Antibody substitutions against leucyl/phenylalanyl-tRNA--protein transferase

The target is leucyl/phenylalanyl-tRNA--protein transferase (aat) from Deinococcus radiodurans: MLAHMPAARTFLQHPDPLTREIAEGYAGGSFLMDNGDGLRWYGVPGRALVPLTEDAGLHVARRMRRELKHFRPSVDLAFDEVIAGCRGHLPGSPERDGEWISDELVEIYQHLHTTGLAHSFEVWQGDELAGGVLGLALGGAFIAESKFHRLTNGSKAALIHLAEHLDRQGFALLDAQIQNPHLATLGVYEVTDKEYRRLLRRALALDVEL

The starting binder is an antibody Fv: VH: QVQLQESGPGLVKPSQTLSLTCSFSGFSLSTEGVGVGWIRQPSGKGLEWLAYIYWDDDKSYNPSLKSRLTISKDTSKNQVSLKITSVTAADTAVYFCARDTYYDFRGWYEFDYWGQGTLVTVSS VL: DIQMTQSTSSLSASVGDRVTITCRASQGISNYLSWYQQKPGKAVKLLIYAASTLQSGVPSRFSGSGSGTDYTLTISSLQQEDFATYFCQQYYRYPWTFGQGTKLEIK

The predicted pose of the binder on its target:
């Protein structure tokens, strides 16, 4: 028997019950938040997706393309710091209004990191963590849970570098959940919940790694 | 403390360009995730969003008005400007600027600080 | 676009009353809803975001509730300074849109 399994099936059949439960929720198109009244599963009728390439619609202004060279990307080098940054708790990061990443959810993300479902994507200037994205990698889908910056443009650079990294790795989806005016300027677009679940099923069948 | 204040001409003739300035303090548009938007309220009517501009000069416009709107910023002066071309009586309103802060994909975002508004009347 | 409807344009109430103001979205907005207070000549004030979370400095007599398409602002014991116009705003889907407002008047 081959030891390797497609990443989505690995988590949907994982021996750890929590990892399995979380993977099932995300595979069904839901996501977790704690908006002050406990941890809950959320769904949206319109799901925001980030194009992985400029040909697919990702808009990267010429000035931003030049600035990207100042940010060195990495994967899973600073997971705890990325979580802290996403909560506004990292020294030098802006304070955040309305925190949906509760202490309980931090413990869940830390656990999912040990089982390989949760990841951090970092960007650096020298030795300084400039920004990052916290997310889940489930087959060929990356669900971008949160992002932060410590240096100007750090979170924007992390998102763009992440999209390009995912494309190189053969991912099919970068999921930002909720559209907003700033994401729209980057070419982020919405699909219906039905179309999202169709795209997600196809992405979950892919055998790719972050 | 965060403060915003609108300034404008008070009176503008039809077909002219309306120019508005939002001056603010207590935050900077050089900070990633920070934006300033414009909202208006015609007399006795509801609020209508017009445009946003963010720290990275990315802009969004209300599609119904997009061809007439221009938003810009001067980060060193802590100012955001809005121009509306070819005004008519329908553009008579109180105009507000407000701060929007965006750091996350699904954080809670809202206009947390507003100016007091400035009345602009379009009359011949 | 998501349309926000406040079916009551004005309400009359007395100091000490419990008042509810409703807001309905044309589709589900997953609690991505804010409530604002507007008084003539004053800056608009954010009261509640995320449907139920009080903004810093807002008195505890204000509360928000609801889910899906139906949301409510409640003032548990009306004070003199609470006579104002209240409006909701969805920030779930671009473009962000506002309710028409509900004016709360002295009875």
């Amino acid at each position: 028997m081959l030891a390797h399994m497609p990443a989505a099936r690995t988590f949907l059949q994982h021996p750890d019950p929590l990892t399995r439960e979380i993977a099932e929720g995300y595979a069904g198109g839901s996501f977790l938040m704690d908006n002050g009244d406990g941890l809950r599963w959320y769904g949206v009728p319109g799901r925001a997706l980030v194009p992985l390439t400029e040909d697919a619609g990702l808009h990267v202004a010429r000035r931003m393309r030049r600035e990207l060279k100042h940010f060195r990307p990495s994967v899973d080098l600073a997971f705890d710091e990325v979580i802290a940054g996403c909560r506004g708790h990292l020294p030098g990061s802006p304070e955040r209004d309305g925190e949906w990443i509760s202490d309980e959810l931090v413990e869940i993300y830390q656990h999912l990191h040990t089982t390989g479902l949760a990841h951090s994507f970092e960007v650096w200037q020298g030795d300084e963590l400039a920004g990052g994205v916290l997310g889940l990698a489930l087959g060929g889908a990356f669900i971008a849970e949160s992002k932060f910056h410590r240096l100007t443009n750090g979170s924007k650079a992390a998102l763009i570098h992440l999209a390009e990294h995912l494309d190189r790795q053969g991912f099919a989806l970068l999921d930002a959940q909720i559209q907003n005016p700033h994401l729209a300027t980057l070419g982020v677009y919405e699909v219906t919940d039905k179309e999202y679940r169709r795209l997600l099923r196809r992405a979950l069948a892919l055998d790719v790694e972050l | 403390q965060v403060q915003l204040q609108e300034s404008g001409p008070g009176l503008v003739k039809p077909s002219q360009t309306l120019s508005l300035t939002c001056s603010f303090s207590g935050f900077s548009l050089s900070t990633e995730g920070v934006g300033v938007g414009w909202i208006r309220q015609p007399s006795g009517k509801g609020l209508e969003w017009l445009a946003y501009i963010y720290w990275d000069d990315d802009k969004s416009y209300n599609p119904s008005l997009k061809s007439r709107l221009t938003i810009s910023k001067d980060t060193s002066k802590n100012q955001v400007s809005l121009k509306i071309t070819s005004v008519t009586a329908a553009d008579t309103a109180v105009y507000f600027c407000a701060r929007d802060t965006y750091y996350d994909f699904r954080g809670w975002y809202e206009f947390d600080y507003w100016g007091q508004g400035t009345l602009v009347t379009v009359s011949s | 676009d998501i349309q926000m409807t406040q079916s009551t344009s004005s309400l009359s109430a007395s100091v000490g009353d419990r008042v509810t103001i409703t807001c309905r979205a044309s589709q589900g907005i997953s609690n991505y809803l804010s409530w604002y207070q507007q008084k003539p000549g004053k800056a608009v004030k954010l009261l509640i975001y995320a449907a139920s979370t009080l903004q810093s400095g807002v008195p505890s007599r204000f509360s928000g509730s609801g889910s899906g398409t139906d949301y409510t602002l409640t003032i548990s014991s009306l004070q003199q300074e609470d006579f104002a116009t209240y409006f909701c705003q969805q920030y779930y889907r671009y473009p962000w849109t506002f309710g028409q407002g509900t004016k709360l008047e002295i009875k």

The site includes a largely nonpolar pocket around A144, L159 and L183, a surface around P181, and charged residues such as R96, D97, E145, K156 and E190. Antibody residues carry HC (heavy chain) or LC (light chain) and are numbered sequentially along each chain; unprefixed residues are the target's. Every structure and binding outcome here comes from prediction, not measurement. Each design is compared with the baseline, the best design so far.

1. What do HC E32H, HC S60I, HC F105K and LC Y32F do together? HC E32 hydrogen-bonds to the backbone from N153 to K156, HC S60 grazes P181, HC F105 fills the pocket, and LC Y32 rests on I178. Computed binding goes down, and the start remains the baseline. The new complex cannot be placed reliably. Burying lysine in a greasy pocket is a plausible cause, though no substitution is isolated.

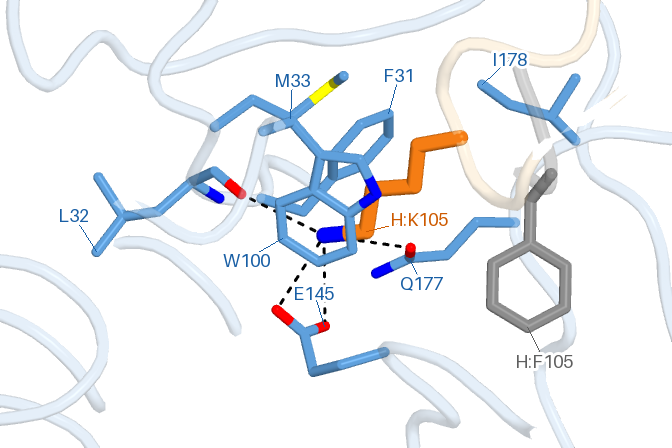
HC F105K near F31, W100 and E145, with the old binder laid onto the new pose, the old side chain gray, the new one orange and target residues blue. Each close-up shows one of several predicted models, with close polar atoms joined by dashes; the text counts only contacts that most of the models share.

2. How about HC T101L, HC Y102E, HC Y109R and LC R93K? HC Y102 lies against K147, N180, H182 and L183, LC R93 pairs with E190, and the others lack steady contacts. The set is computed to be favorable and becomes the baseline. HC E102 hydrogen-bonds to N180, HC L101 grazes D97, and HC R109 forms a salt bridge with D97. The new polar contacts may outweigh the lost bridge to E190.

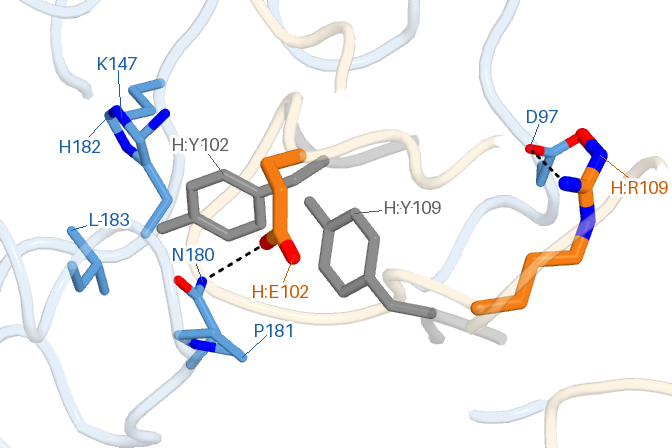
HC Y102E and HC Y109R with D97, K147, N180 and H182.

3. What follows from HC W108Y, HC R109Y, LC A50K and LC K93N? HC W108 skims N180, HC R109 bridges to D97, LC A50 has no steady partner, and LC K93 touches E190. The result is a predicted gain, and all four carry forward. HC Y109 still touches D97 without the salt bridge, and HC W55 now meets K156. These contacts do not readily explain the improvement.

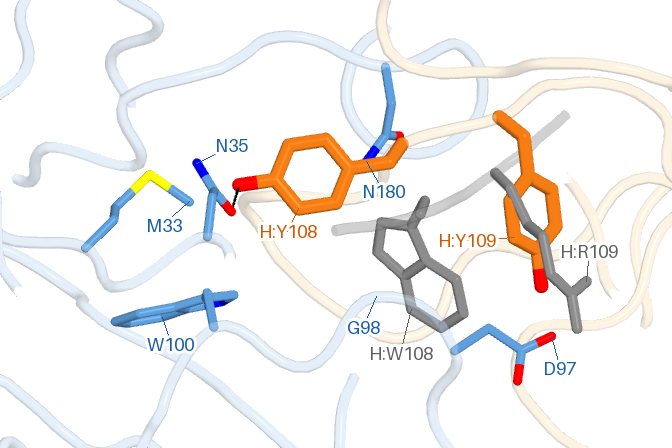
HC W108Y and HC R109Y with N35, D97 and N180.

4. Does LC W96R alter the picture? The tryptophan sits against N180 and P181. Computed binding holds about level, so the baseline stays. Arginine gives up P181 but hydrogen-bonds to the Q179 backbone, perhaps an even trade of packing for a polar contact.

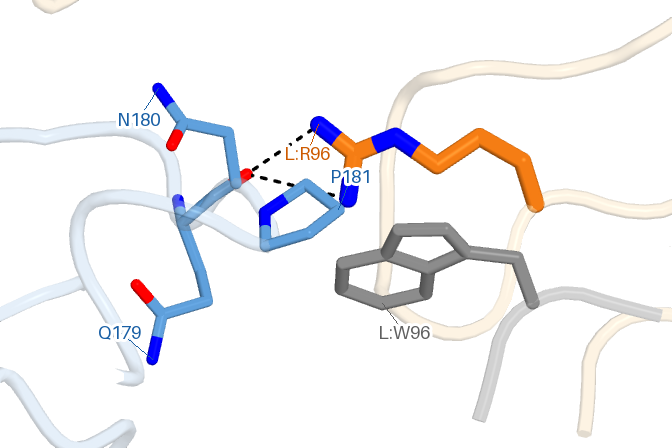
LC W96R beside Q179, N180 and P181.

5. What happens with HC R106Y? The arginine nestles among F31, M33 and W100, hydrogen-bonds to Q177 and the L32 backbone, and pairs with E145. The predicted loss is large, and the substitution is dropped. No dependable pose emerges. This spot probably needs arginine's combination of a flexible stem and a positive, hydrogen-donating tip, which tyrosine cannot supply.

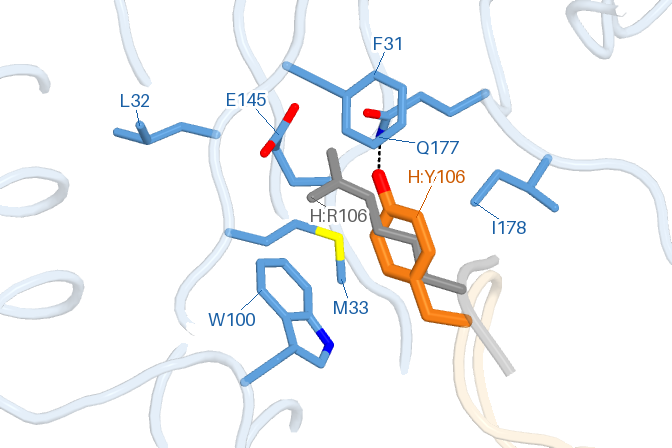
HC R106Y among F31, M33, W100, E145 and Q177.

6. Where do HC G35Y, HC Y108W and HC E110K lead? HC E110 brushes P181, while the other two have no lasting contact. There is no clear predicted gain or loss, and none is kept. HC W108 reaches N35, G98 and E99, HC K110 grazes D97, and HC Y35 finds no partner. Losses elsewhere, including the HC D58 bridge to K156, may cancel the added packing.

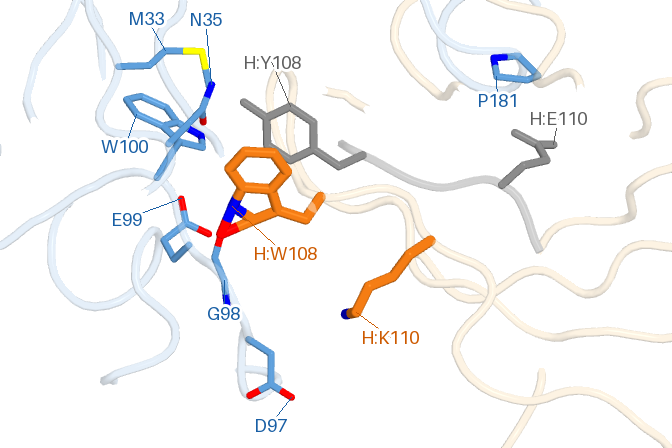
HC Y108W and HC E110K with N35, D97, G98 and P181.

7. What if HC Y108W comes with LC N93K? The tyrosine has no steady partner, and the asparagine only skims E190. Computed binding is about unchanged, leaving the baseline in place. Tryptophan contacts N35 and G98, while lysine hardly engages E190. HC W55 loses K156 and HC Y103 loses P94, so contacts seem mostly to be redistributed.

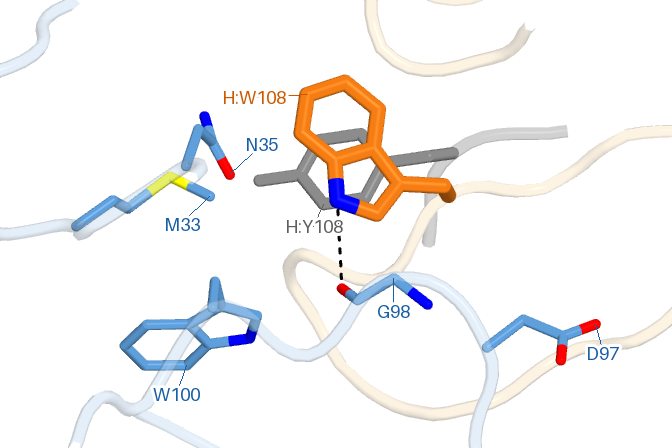
HC Y108W near N35, D97 and G98.

8. How do HC D58E and LC Y94W fare? HC D58 pairs with K156 and hydrogen-bonds to T185, while LC Y94 makes no consistent contact. Computed binding goes up sharply, giving a new baseline. HC E58 keeps the K156 bridge and hydrogen-bonds to H59, and LC W94 lies against Q179, P181 and A184. Extra reach and a broader ring could both help, but their shares cannot be separated.

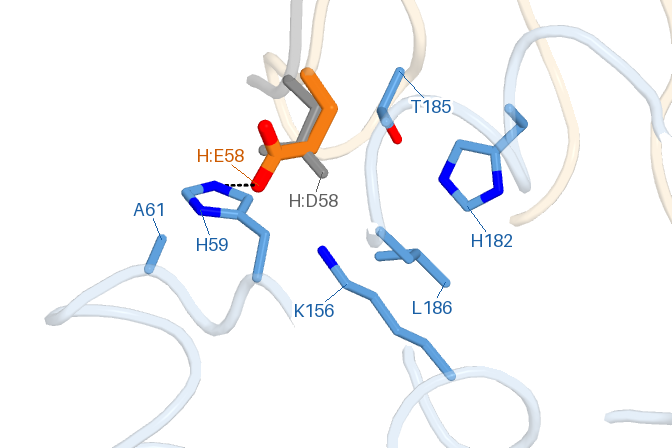
HC D58E with H59, K156 and T185.

9. What comes of HC D100Y, LC T53K and LC W96Y? HC D100 grazes P181, LC T53 lacks a steady partner, and LC W96 covers N180 and P181. The combination is computed to be roughly neutral and is set aside. Both tyrosines touch P181, and LC K53 hydrogen-bonds to the G98 and E99 backbone. Losing the HC E58 bridge to K156 may offset these additions.

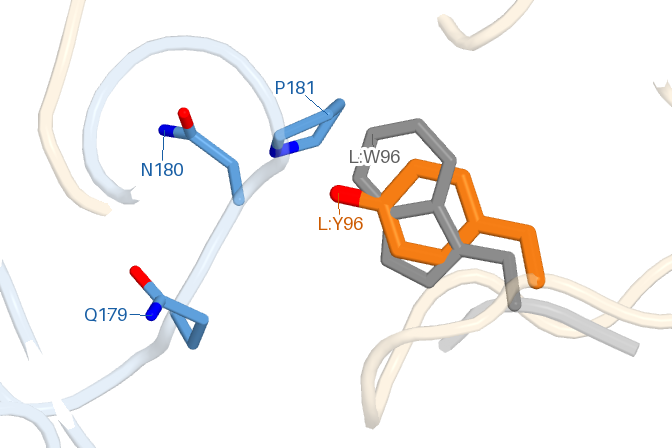
LC W96Y beside Q179, N180 and P181.

10. And LC W96Y paired with HC Y109P? The tryptophan rests on N180 and P181, and HC Y109 hydrogen-bonds to D97. This pair brings a predicted gain and joins the baseline. LC Y96 keeps P181 and hydrogen-bonds to the Q179 backbone. Proline makes no steady contact, but it may shape its loop, where HC F105 gains a backbone hydrogen bond with I178. Either substitution could be responsible.

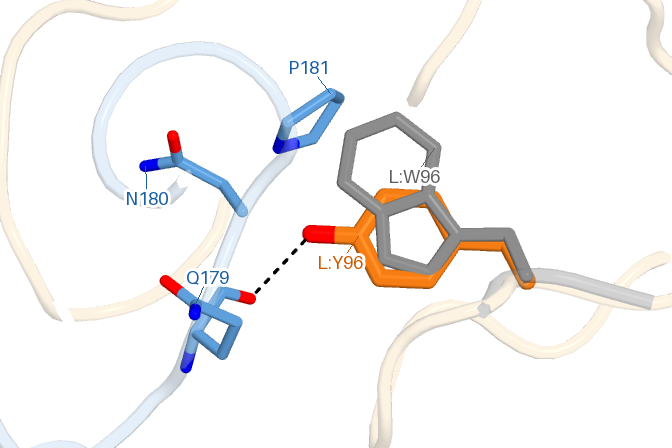
LC W96Y with Q179, N180 and P181.

11. What is the effect of HC E32L, HC D56E and HC Y103E? HC E32 bonds to the backbone from N153 to K156, HC D56 engages K156 and H182, and HC Y103 leans on P94 and R96. The design is computed to be strongly unfavorable and is discarded. Its pose is uncertain. Leucine cannot accept hydrogen bonds at the start of a helix as glutamate can, which may matter, as may losing the tyrosine ring.

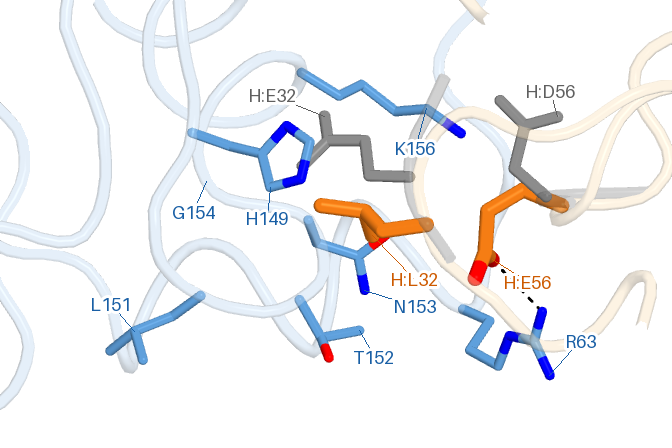
HC E32L and HC D56E with H149, N153, G154 and K156.

12. How does the interface take HC D56N, HC D104E and LC Y32L? HC D56 pairs with K156, HC D104 pairs with R96, and LC Y32 sits against M33 and I178. Computed binding goes down steeply, so the baseline stands. Neither HC N56 nor HC E104 keeps its predecessor's salt bridge, although the latter still touches R96 and W100. LC L32 merely brushes N35 and I178. Lost charge pairing and thinner packing are both likely contributors.

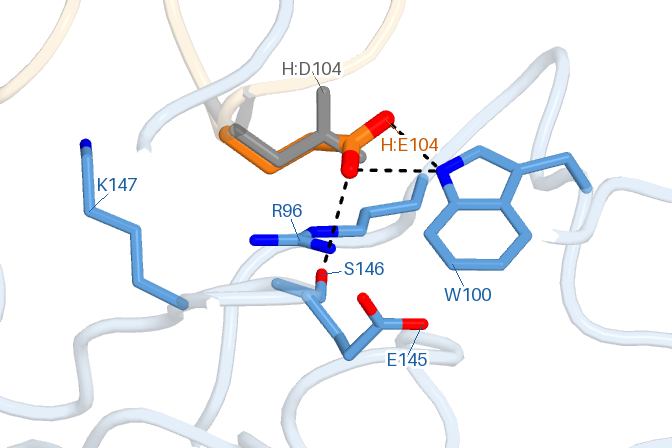
HC D104E among R96, W100 and S146.

13. What about HC Y108W, HC E110D, LC T53K and LC N93K? HC Y108 touches D97, HC E110 grazes P181, LC T53 has no regular partner, and LC N93 touches P45 and hydrogen-bonds to E190. Computed binding goes up, and all four are kept. LC K93 forms a salt bridge with E190 and HC W108 spans R96 and D97, while the other two make little or no contact. The bridge, absent in design 7, may contribute.

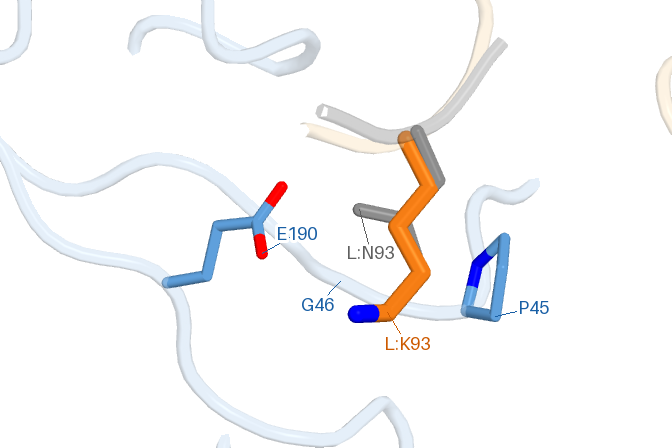
LC N93K with P45, G46 and E190.

14. Does LC Q27A make a difference? The glutamine rests against P45. Computed binding scarcely moves, and the baseline is retained. Alanine no longer reaches P45, suggesting that this contact is dispensable or that small shifts elsewhere compensate.

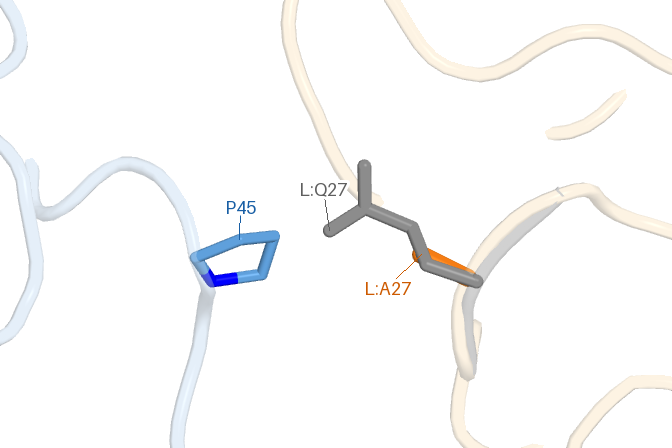
LC Q27A next to P45.

15. What do HC D56E and HC D110E bring? HC D56 engages K156 and H182, whereas HC D110 has no steady contact. The pair is computed to be about neutral and is not adopted. HC E56 keeps those partners, and HC E110 stays unengaged. Either acid apparently serves at HC position 56, which points toward the other substitutions as the trouble in design 11.

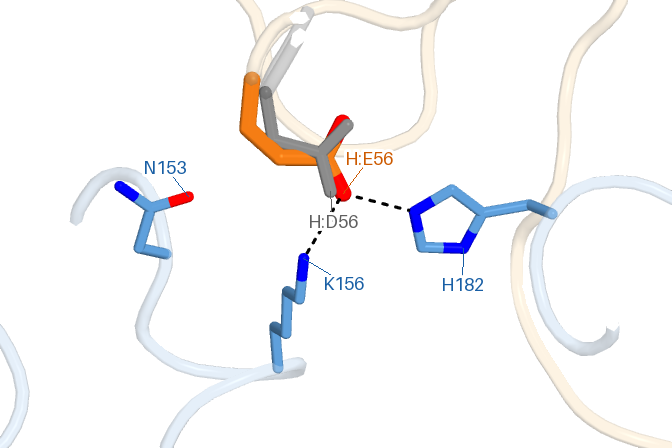
HC D56E with N153, K156 and H182.

16. What does HC W108Y do alone? The tryptophan lies against R96 and D97. Computed binding stays much the same, and tryptophan remains. Tyrosine hydrogen-bonds to the D97 backbone instead, so this position seems to accommodate either ring.

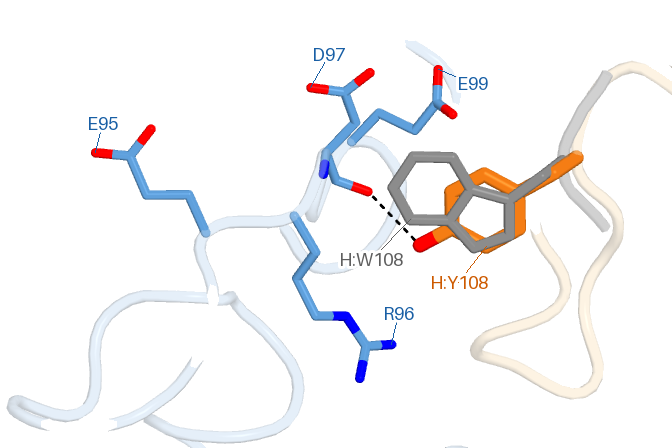
HC W108Y near E95, R96, D97 and E99.

17. And HC W108Y together with HC D110E? The tryptophan touches R96 and D97, and the aspartate has no lasting partner. A slight predicted loss leaves the baseline as it is. Tyrosine only skims that loop, glutamate finds no partner, and hydrogen bonds from HC Y54 to H182 and LC W94 to E190 disappear. Each substitution was tolerated earlier, so small costs may be adding up.

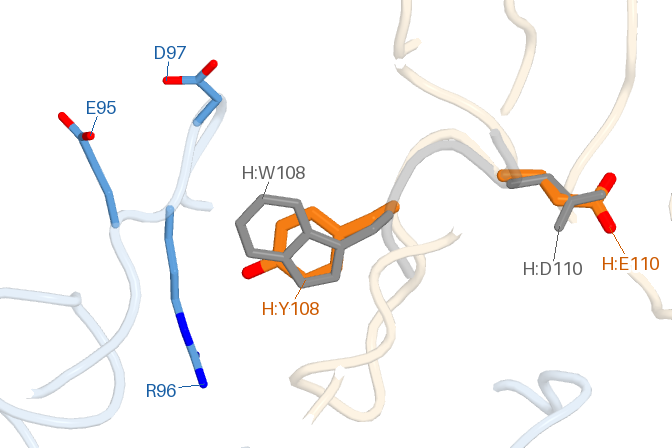
HC W108Y and HC D110E with E95, R96 and D97.

18. How does HC D100Y behave by itself? The aspartate just brushes P181. Computed binding is essentially flat, and the substitution is not kept. Tyrosine rests on P181 and hydrogen-bonds to N180, but the HC E58 bridge to K156 disappears, as in design 9. The larger residue may win local contacts by disturbing others.

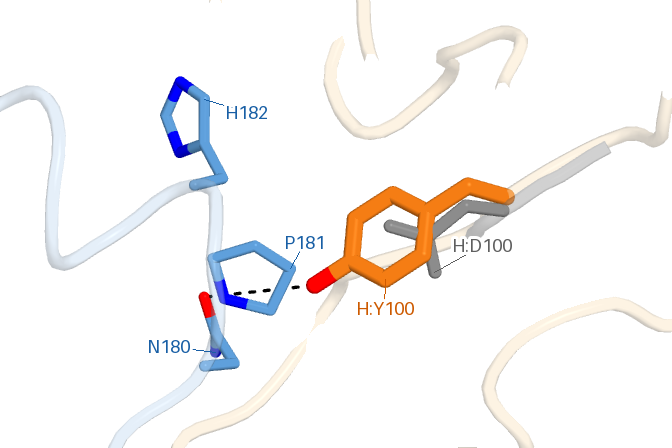
HC D100Y beside N180, P181 and H182.

The best overall is design 13, a large predicted gain over the start with a confidently modelled interface: VH: QVQLQESGPGLVKPSQTLSLTCSFSGFSLSTEGVGVGWIRQPSGKGLEWLAYIYWDDEKSYNPSLKSRLTISKDTSKNQVSLKITSVTAADTAVYFCARDLEYDFRGWPDFDYWGQGTLVTVSS VL: DIQMTQSTSSLSASVGDRVTITCRASQGISNYLSWYQQKPGKAVKLLIYKASKLQSGVPSRFSGSGSGTDYTLTISSLQQEDFATYFCQQYYKWPYTFGQGTKLEIK

It carries HC D58E, HC T101L, HC Y102E, HC Y109P, HC E110D, LC A50K, LC T53K, LC R93K, LC Y94W and LC W96Y.

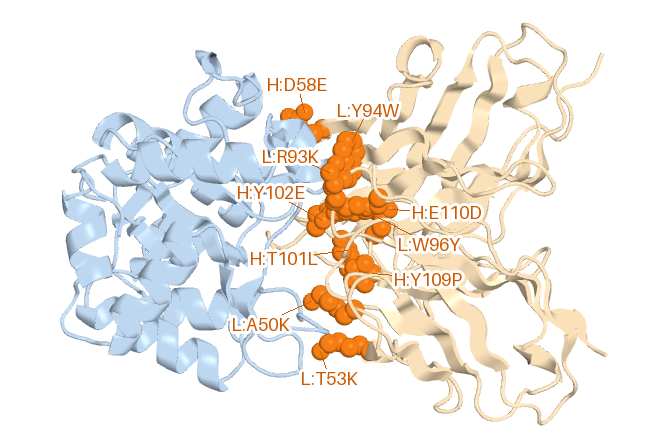
The whole final complex, with the target pale blue, the binder pale orange and side chains that differ from the start as orange spheres.

So what does this target want? The predictions favor keeping the core of the third heavy-chain loop. The clearest case is HC R106, whose positive tip meets E145. They also favor an aromatic HC F105 in the nonpolar pocket, a short acidic HC D104 facing R96, the HC Y103 ring at P94 and, outside that loop, an acidic HC E32 against the backbone from N153 to K156. The evidence for these four comes only from combined substitutions.

Around that core, the predictions favor acids at HC positions 56 and 58 facing K156. The largest predicted gain pairs HC E58 with the broad LC W94 ring on P181. LC Y96 near Q179, HC E102 near N180 and LC K93 near E190 each belong to a favorable combination, while LC position 27 and HC position 108 look more forgiving.

The changes to avoid, on these predictions, are tyrosine in place of HC R106 and, less certainly, a charge in the nonpolar pocket, neutral replacements for the acids near K156, or leucine in place of LC Y32. Added contacts alone do not ensure a predicted gain, since they often come with losses elsewhere in the interface.